The starting design was an antibody Fv modelled against the pig carbohydrate-binding protein AQN-3, with loops from both chains lying across a surface made mostly of strands.

Target sequence: AQNKGSDDCGGFLKNYSGWISYYKALTTNCVWTIEMKPGHKIILQILPLNLTCGKEYLEVRDQRAGPDNFLKVCGGTGFVYQSSHNVATVKYSRDSHHPASSFNVYFYGIPQGAKA

Starting design: VH: EVQLVQSGAEVKKPGASVKVSCKASGYSFTDSAFHWVRQAPGQGLEWIGYINLLIGYTTYRRKFQGRVTMTADTSTSTVYMELSSLRSEDTAVYYCARSDPLIYSPSLMDYWGQGTLVTVSS VL: DVQVTQSPSSLSASVGDRVTITCRSSQSLLSSGAANFLSWYLHKPGKAPQLLIYEVSNRASGVPDRFSGSGSGTDFTLTISSLQPEDFATYYCQQGFSYPFTFGQGTKVEIK

In silico complex, binder last:
């Protein structure tokens, strides 16, 4: 689901950049796995969120980080997240009876040790 | 070499608008993000907002929402910041700064313009 | 909004002194993964700000090794191991985790 909004729930994303945009959440749990080339890390730009706290959330995990090292959000003005290595996951979850909200996340890879 | 060259100093009356330009060279303009940061006399640096050309996203700090507009002209590799309804407390040096989201985070300001003094006087 | 607060607001020091400036964030900048979006800038009157440190501890190109950064989560430090005449300036930390991106109030380093 790159470069446009999608109804697709989850997937395996290997492009160097793209959008995760979800507008119709027929499924209550969706997981996108982003994998860049080794030697790269992933930047995620999470645009402002209006999810219903307590009923929905967006979770970002660094695949190489420990189980407690993740970002879990329902609202806010937007965030920037960076993985430590080349694999990260984005999870959307909602209560089964709660109507879905939309969200937008832009991802891209950068070389580890990027320079100024 | 990356360079950011800003328009010259401006003197304005309260209630007017000002439009500051920032011409970029030495890199891919459309893959960049541009921040605007100001410093009022005796004060620190204050982030105003940015325009991220890579993802097509523009956002402003809440206190400037409704008074600031950031635009870009790709044909001239120039970004603009327009601030309206000027007040005396808007007197400051205004800087543009670049980030390269393809190399670093979008929040890292690695190259800066020389600054533009905007004076708002009654 | 995430606020960052510097300490001290100003200090006086002599050439050769070790200088330490702290930056405290109102929220943890450790968002998962290894990176903290905390950077440091140097600003001299009449000049544009200059990037010194990014991602807590990485020196920008051309920045002397007497500058170092450390910290994580909410507490960060810029250290100048041996102050030089050209280091008298105002220093700012900046968080880049959450919009709006914010600067500390600045620390003015003055000659004693």
């Amino acid at each position: 689901a790159q470069n446009k909004g999608s109804d697709d729930c989850g997937g395996f994303l290997k492009n160097y950049s793209g959008w995760i945009s979800y507008y119709k959440a027929l499924t209550t749990n969706c997981v996108w796995t982003i994998e860049m080339k080794p030697g790269h890390k992933i930047i995620l730009q999470i645009l402002p969120l209006n999810l219903t706290c307590g009923k929905e959330y967006l979770e970002v995990r660094d695949q190489r980080a420990g189980p407690d090292n993740f970002l879990k959000v329902c609202g806010g003005t937007g965030f920037v997240y960076q993985s430590s290595h080349n694999v990260a996951t984005v999870k959307y979850s909602r209560d089964s009876h709660h109507p879905a909200s939309s969200f937008n996340v832009y991802f891209y890879g950068i070389p580890q040790g990027a320079k100024a | 070499e990356v360079q950011l060259v800003q328009s010259g100093a401006e003197v304005k009356k309260p209630g007017a608008s000002v439009k500051v330009s920032c011409k970029a060279s030495g890199y891919s303009f459309t893959d960049s993000a541009f921040h605007w940061v100001r410093q009022a006399p005796g004060q620190g640096l204050e982030w105003i907002g940015y325009i991220n050309l890579l993802i097509g996203y523009t956002t402003y700090r809440r206190k400037f929402q409704g008074r600031v507009t950031m635009t870009a002209d790709t044909s001239t590799s120039t970004v603009y910041m327009e601030l309206s309804s000027l007040r005396s407390e808007d007197t400051a040096v205004y800087y543009c700064a670049r980030s390269d989201p393809l190399i670093y985070s979008p929040s890292l300001m690695d190259y800066w313009g020389q600054g533009t003094l905007v004076t708002v006087s009654s | 909004d995430v606020q960052v607060t510097q300490s001290p607001s100003s200090l006086s020091a002599s050439v050769g002194d070790r200088v330490t400036i702290t930056c405290r964030s109102s929220q943890s900048l450790l968002s998962s993964g290894a990176a903290n979006f905390l950077s440091w800038y140097l600003h001299k009157p009449g000049k544009a700000p200059q990037l010194l440190i990014y991602e807590v501890s990485n020196r920008a190109s051309g920045v002397p090794d007497r500058f170092s950064g450390s910290g994580s989560g909410t507490d960060f430090t810029l250290t100048i191991s041996s102050l030089q005449p050209e280091d008298f300036a105002t220093y700012y930390c900046q968080q880049g985790f959450s919009y709006p991106f914010t600067f500390g109030q600045g620390t003015k380093v003055e000659i004693k």

All structures and binding outcomes here were computed predictions, not measurements. Numbering runs sequentially along each chain, and binder residues are marked heavy or light.

In CDR-H2, heavy N52 hydrogen-bonded to target Q45, heavy I55 rested against target W19 and Y106, and heavy Y57 covered target L47 and P48. CDR-H3 reached target Q45, V80, Y108 and K115. CDR-L3 made backbone hydrogen bonds with target G78 and V80, light F37 lay over target V80 to Q82, and light E55 formed a salt bridge with target K41. Each round changed the best design so far, called the parent.

Round 1 was heavy S105V + light G33R. The serine had no consistent contact, while the glycine grazed target residues including N69, Y81 and Q82. When introduced into this binder, the pair impaired predicted binding. The complex could not be placed reliably, so no contacts were available to explain why.

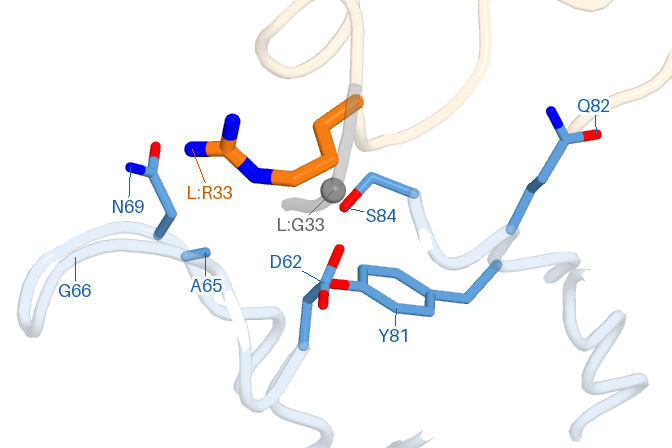
Light G33R near target D62, N69, Y81 and Q82, with the old side chain gray, the new one orange and target residues blue. The close-ups each come from a single predicted structure, whose polar contacts are dashed; the text goes by what most predictions agree on, which may be fewer bonds.

Round 2 tried heavy L54S + Y104L. The leucine had brushed target Y106, and the tyrosine had leaned on target K115. Due to these changes, the modelled interaction was undermined. No dependable binding arrangement emerged, although shrinking both side chains may have removed useful surface.

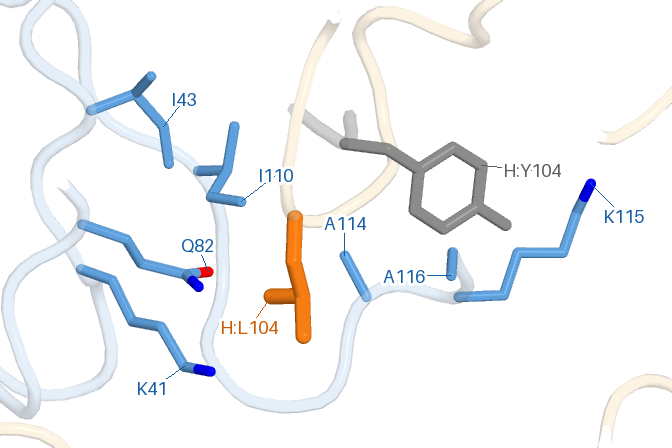
Heavy Y104L with target K41, I110, A114 and K115.

Round 3 made heavy L54M alone, at the same glancing contact with target Y106. If this change went ahead, the prediction ran, the parent would be the better binder. The pose was again uncertain. Since methionine is also hydrophobic, leucine's branched shape may have mattered.

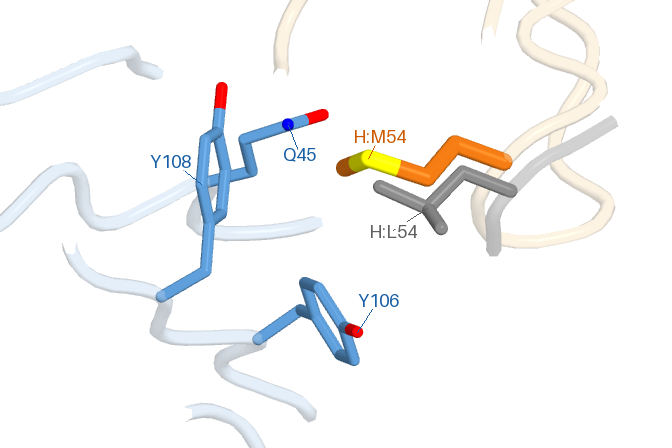
Heavy L54M beside target Q45, Y106 and Y108.

Round 4 combined heavy Y104W + light G33A, enlarging the ring against target K115 and the glycine near target N69 and Y81. The computed verdict was reduced binding. Without a trustworthy pose, neither change could be singled out.

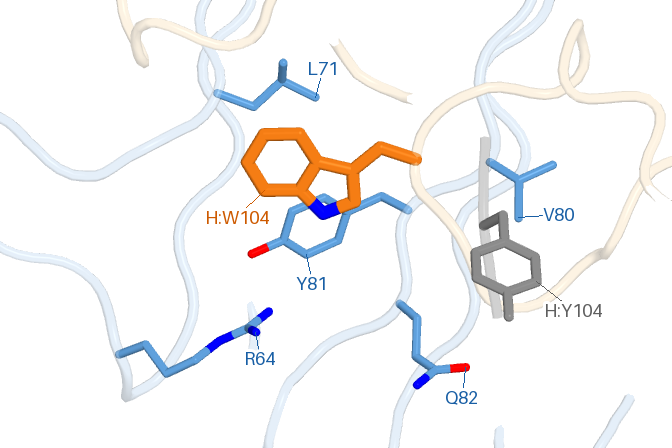
Heavy Y104W with target R64, L71, Y81 and Q82, the old binder overlaid on the new pose.

Round 5 introduced heavy S105P at a CDR-H3 position with no regular target partner. The predicted interface afterward was less stable, and its geometry was unresolved. Both variants that replaced this serine fared worse, so it may have supported the loop's shape.

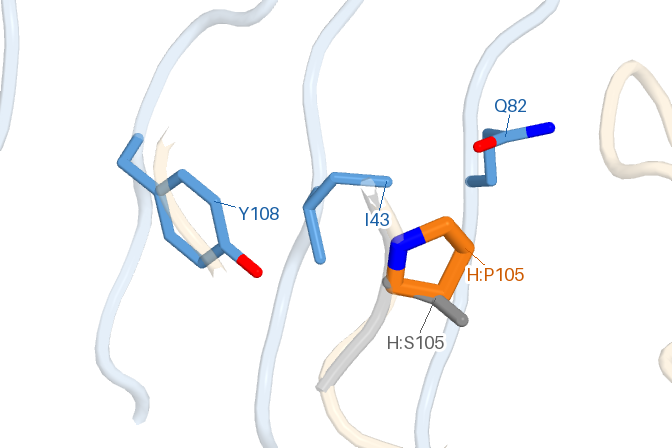
Heavy S105P near target I43, Q82 and Y108.

Round 6 was heavy P106S + light S31Y. The proline had sat against target Q45 and V80, and the serine had skimmed target N69, F70 and Y81. In summary, the pair was a predicted setback. No reliable pose resulted, leaving the loss of proline's packing and rigidity as only a possible cause.

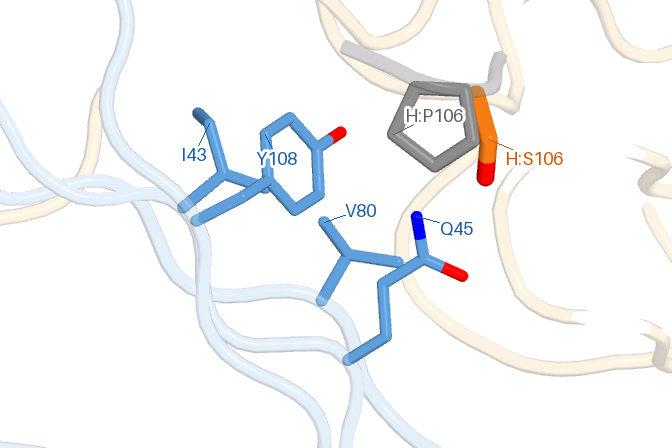
Heavy P106S among target I43, Q45, V80 and Y108.

Round 7, still from the starting design, made heavy P101L + light Y99F. The proline had contacted target Y108 through packing and a backbone hydrogen bond, while the tyrosine's backbone had bonded to target T77 and G78. Introduced together, these changes improved predicted binding, and the variant became the parent. The leucine kept the packing without the bond, and the phenylalanine kept the backbone bonds. Light E55 gained a hydrogen bond to target Q82, while light S98 lost one to target G78. These trades did not clearly explain the gain.

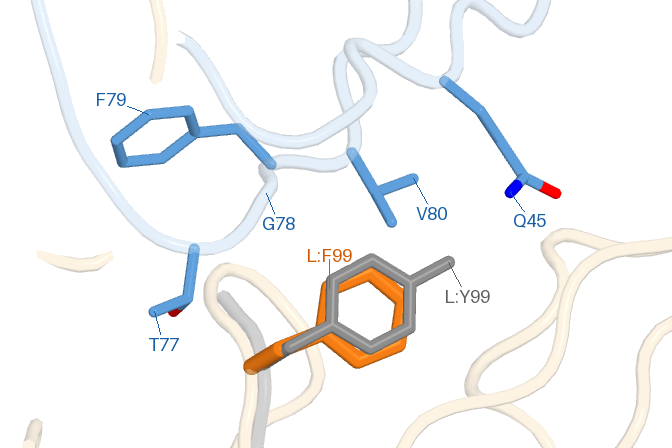
Light Y99F alongside target T77, G78, F79 and V80.

Round 8 tried light A35T, where the alanine lay against target Q82. Due to this change, the modelled interaction was reinforced, and it was carried forward. Threonine met the same glutamine, perhaps fitting it better with a larger, partly polar side chain. The gain came despite light E55 losing its salt bridge to target K41.

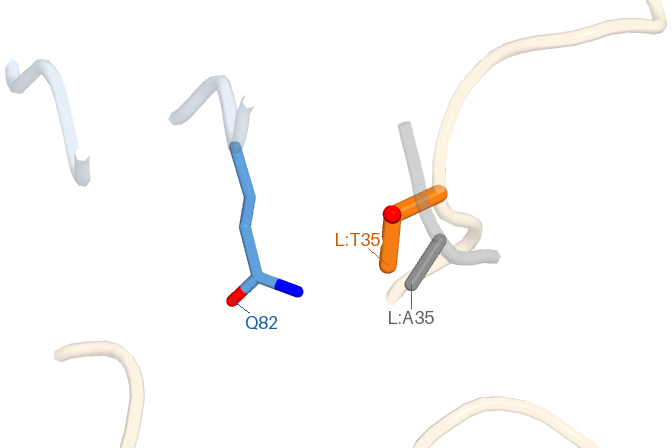
Light A35T next to target Q82.

Round 9 was light S31Y + S32Y. In this parent, light S31 bonded to the backbone of target D68 and F70, while light S32 just reached target D68. Were the pair adopted, the parent was expected to be the better binder. Light Y31 settled against target L71 and Y81, and light Y32 against target D68 and N69. The added bulk apparently failed to repay the lost serine hydrogen bonds.

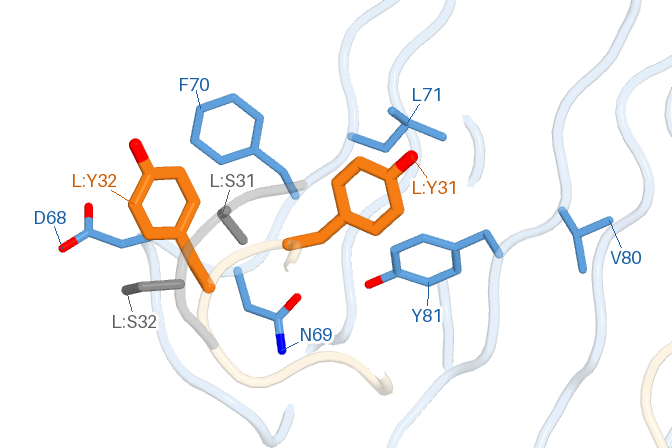
Light S31Y + S32Y with target D68, N69, F70, L71 and Y81.

Round 10 made the reversions light T35A + F99Y, at the contacts with target Q82 and with target T77 and G78. The verdict was reduced predicted binding. Alanine scarcely reached the glutamine, tyrosine preserved the backbone bonds, and heavy-chain hydrogen bonds to target Q45 and Y108 disappeared. Losing the threonine could have accounted for the result, so the tyrosine's share stayed unknown.

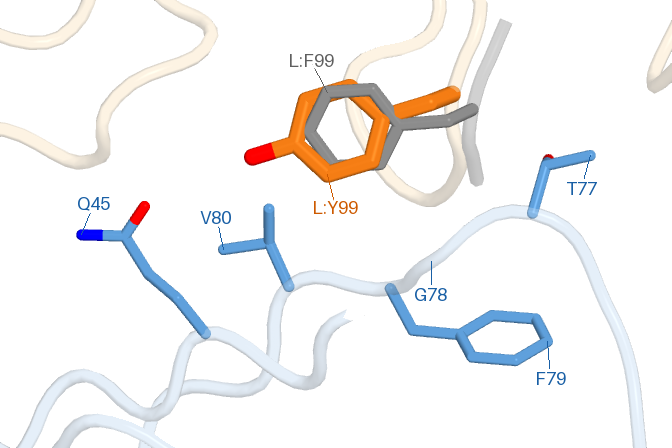
Light F99Y near target Q45, T77, G78 and V80.

Round 11 introduced light F37Y, adding a hydroxyl to the ring covering target V80, Y81 and Q82. The modelled interface came out less stable. Tyrosine bonded to the backbone of target Q82 but left target V80, and light T35 lost its packing. A polar tip may have been a poor trade for that hydrophobic contact.

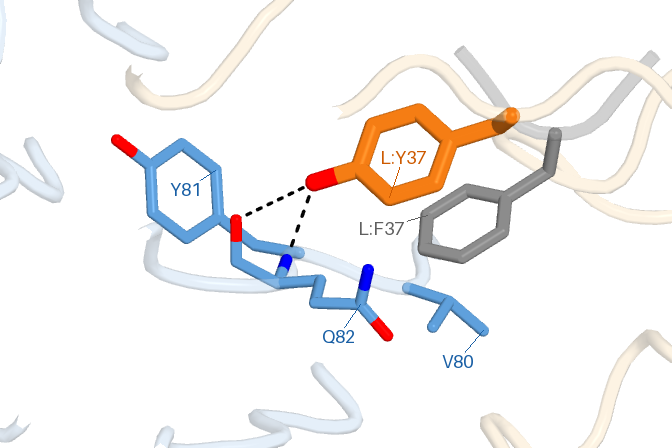
Light F37Y with target V80, Y81 and Q82.

Round 12 paired heavy Y57M + light S32N. The tyrosine had covered target L47 and P48, and the serine had grazed target D68. Summed up, this was a large predicted setback. Methionine touched target W19 and L47, while asparagine engaged target Q82 to S84. Heavy I55 came off target W19 and light T35 off target Q82, suggesting that the new contacts displaced better ones.

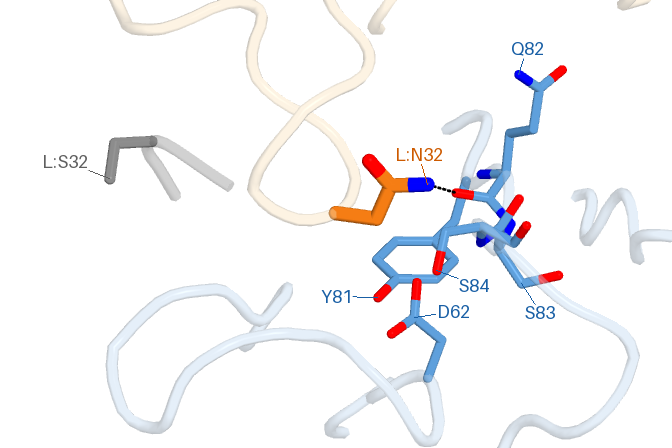
Light S32N near target Q82, S83 and S84, the old binder overlaid on the new pose.

Round 13 was heavy L101P + P106F. The leucine by now only brushed target Y108 and I110, and the proline rested on target V80. When built into the parent, the pair greatly impaired predicted binding. Both new residues met target Y108, but heavy F106 gave up target V80, and CDR-L3 lost some packing with target L71 and F79. Relocating a proline and adding a ring may have reshaped CDR-H3 at the light chain's expense.

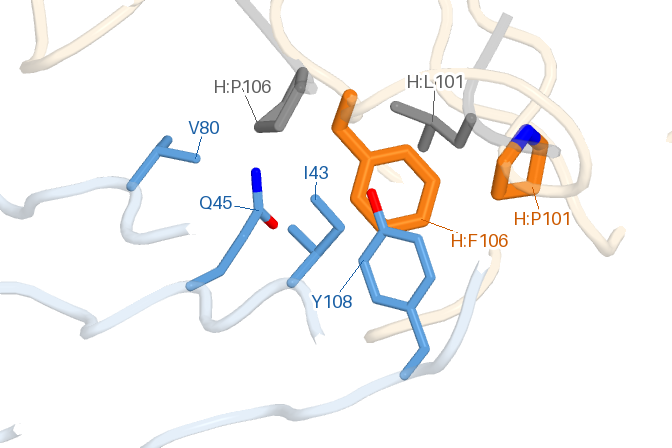
Heavy L101P + P106F among target I43, Q45, V80 and Y108.

Round 14 tried heavy Y57F + light G33N. The tyrosine lay on target L47 and P48, and the glycine's backbone bonded to target D68 and N69. With these changes, predicted binding was essentially undisturbed, and the parent stayed. Phenylalanine retained target L47, while asparagine bonded to target A65 and N69. Small gains and losses may have cancelled.

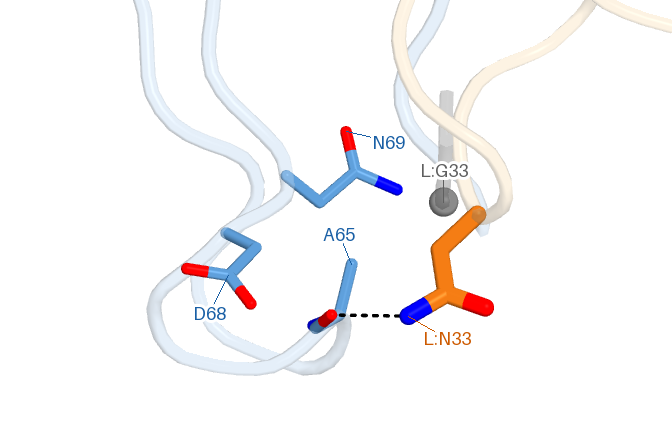
Light G33N beside target A65, D68 and N69.

Round 15 made light S32H + E55L, at positions that only skimmed target D68 and Q82, respectively. If these went ahead, the parent was predicted to remain the better binder. Neither replacement made firm contact, and heavy Y50 lost its hydrogen bond to target Q45. Removing a negative charge near target K41 may also have hurt, although this parent lacked the salt bridge.

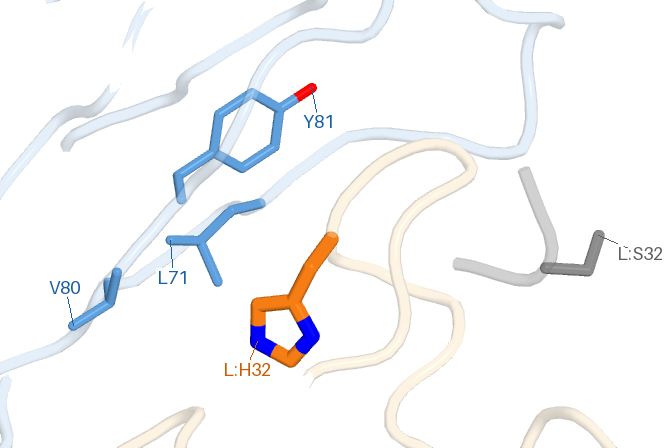
Light S32H with target L71, V80 and Y81, the old binder overlaid on the new pose.

Round 16 was heavy N52H + L102M. The asparagine had hydrogen-bonded to target Q45, and the leucine had lightly touched target I110 and P111. The computed verdict was sharply reduced binding. Histidine lost the bond, methionine made only glancing contacts, and heavy I55 left target W19. The bulkier ring probably could not reproduce asparagine's bonding geometry, though its effect was not isolated.

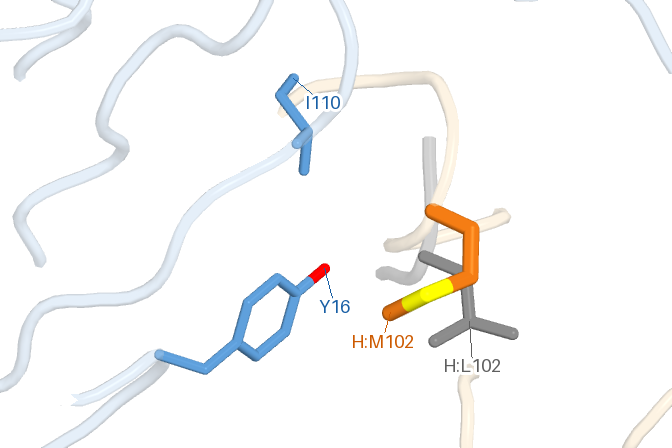
Heavy L102M near target Y16 and I110.

Round 17 combined heavy I103W + light F37L. The isoleucine had hardly reached target I110, while the phenylalanine covered target V80 to Q82. The predicted interface afterward was far more stable, and this became the parent. Tryptophan spread over target P111, A114 and K115, and heavy D100 gained a salt bridge to that lysine, despite the like charge of heavy R98 nearby. Leucine kept target V80 and Q82, although light T35 lost its packing. The broad indole plausibly filled an underused patch, but the credit belonged to the pair.

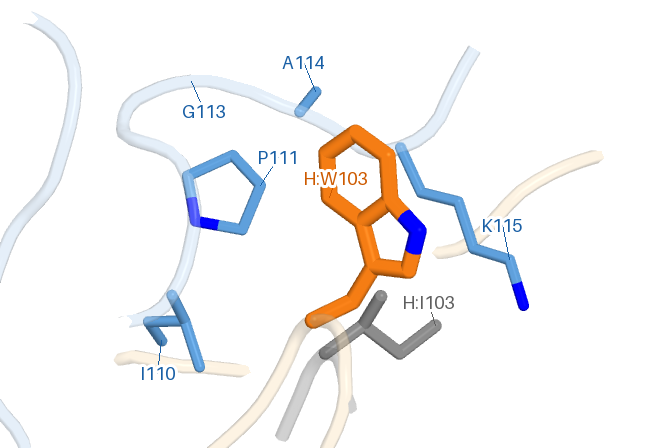
Heavy I103W with target I110, P111, A114 and K115.

Round 18 tried heavy I55S + light E55N. The isoleucine sat against target Y106, and the glutamate once more bridged to target K41 and bonded to target Q82. In short, the prediction was a major setback. The binder adopted a different pose, with the serine near target P67 and D68 and the asparagine on target F79. Removing a hydrophobic anchor and a charge pair together probably left too little to hold the orientation.

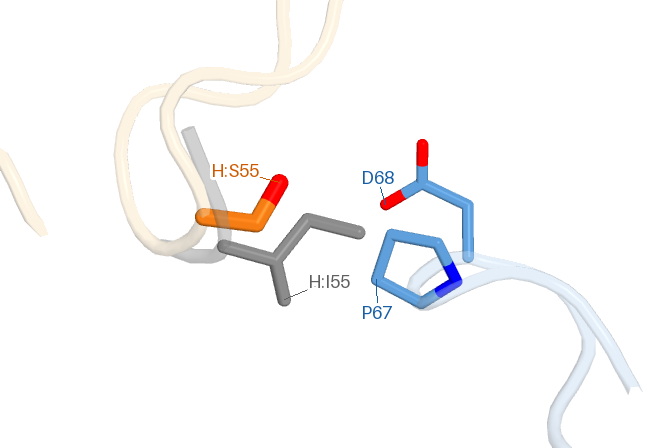
Heavy I55S near target P67 and D68, the old binder overlaid on the new pose.

Round 19 was heavy W103L + light F99Y. The tryptophan covered target P111, A114 and K115, and the phenylalanine's backbone bonded to target T77 and G78. Once introduced, the pair impaired predicted binding. Leucine held only target P111, and the heavy D100 salt bridge vanished. Tyrosine kept its bonds and added packing, so the smaller heavy-chain residue seemed the likelier cause.

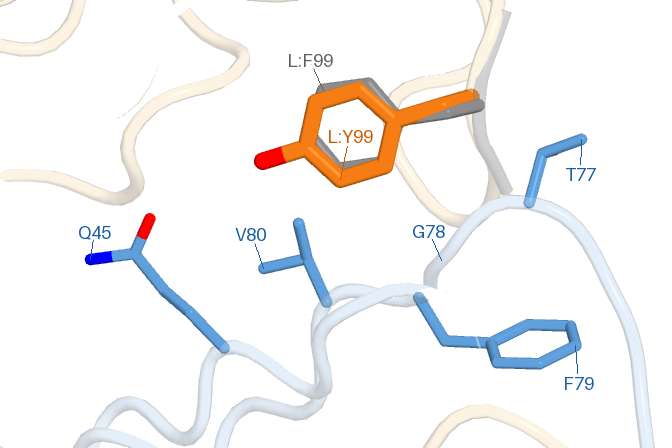
Light F99Y alongside target T77, G78, F79 and V80.

The best design overall came from round 17 and carried heavy P101L + I103W with light A35T + F37L + Y99F. It was predicted to bind far better than the start, with a confidently modelled interface.

Final design: VH: EVQLVQSGAEVKKPGASVKVSCKASGYSFTDSAFHWVRQAPGQGLEWIGYINLLIGYTTYRRKFQGRVTMTADTSTSTVYMELSSLRSEDTAVYYCARSDLLWYSPSLMDYWGQGTLVTVSS VL: DVQVTQSPSSLSASVGDRVTITCRSSQSLLSSGATNLLSWYLHKPGKAPQLLIYEVSNRASGVPDRFSGSGSGTDFTLTISSLQPEDFATYYCQQGFSFPFTFGQGTKVEIK

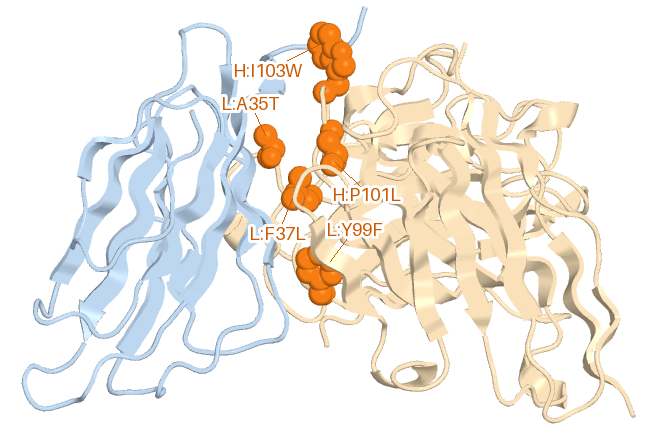
The whole final complex, with the target pale blue, the binder pale orange and side chains that differ from the start as orange spheres.

The predictions favored a binder that paired the backbone of light F97 and F99 with target V80 and G78, and surrounded that valine with nonpolar side chains at heavy P106, light L37 and light F101. They favored hydrophobic residues at heavy 54, 55 and 101 against target Y106 and Y108, an aromatic ring at heavy 57 over target L47, and large aromatics at heavy 103 and 104 along target P111 to K115. The preferred polar partners were heavy Y50 and N52 for target Q45, and the acidic light E55 and heavy D100 for target K41 and K115. Threonine at light 35 was the only change to help on its own, although its packing did not persist.

The predictions disfavored replacing heavy S105, putting methionine at heavy 54, and putting tyrosine at light 37. On the less direct evidence of paired changes, they also argued against bulky rings at light 31 and 32, replacing heavy N52 or P106, shrinking heavy I55 or W103, and removing the charge at light 55. New contacts often failed to pay when they displaced established ones.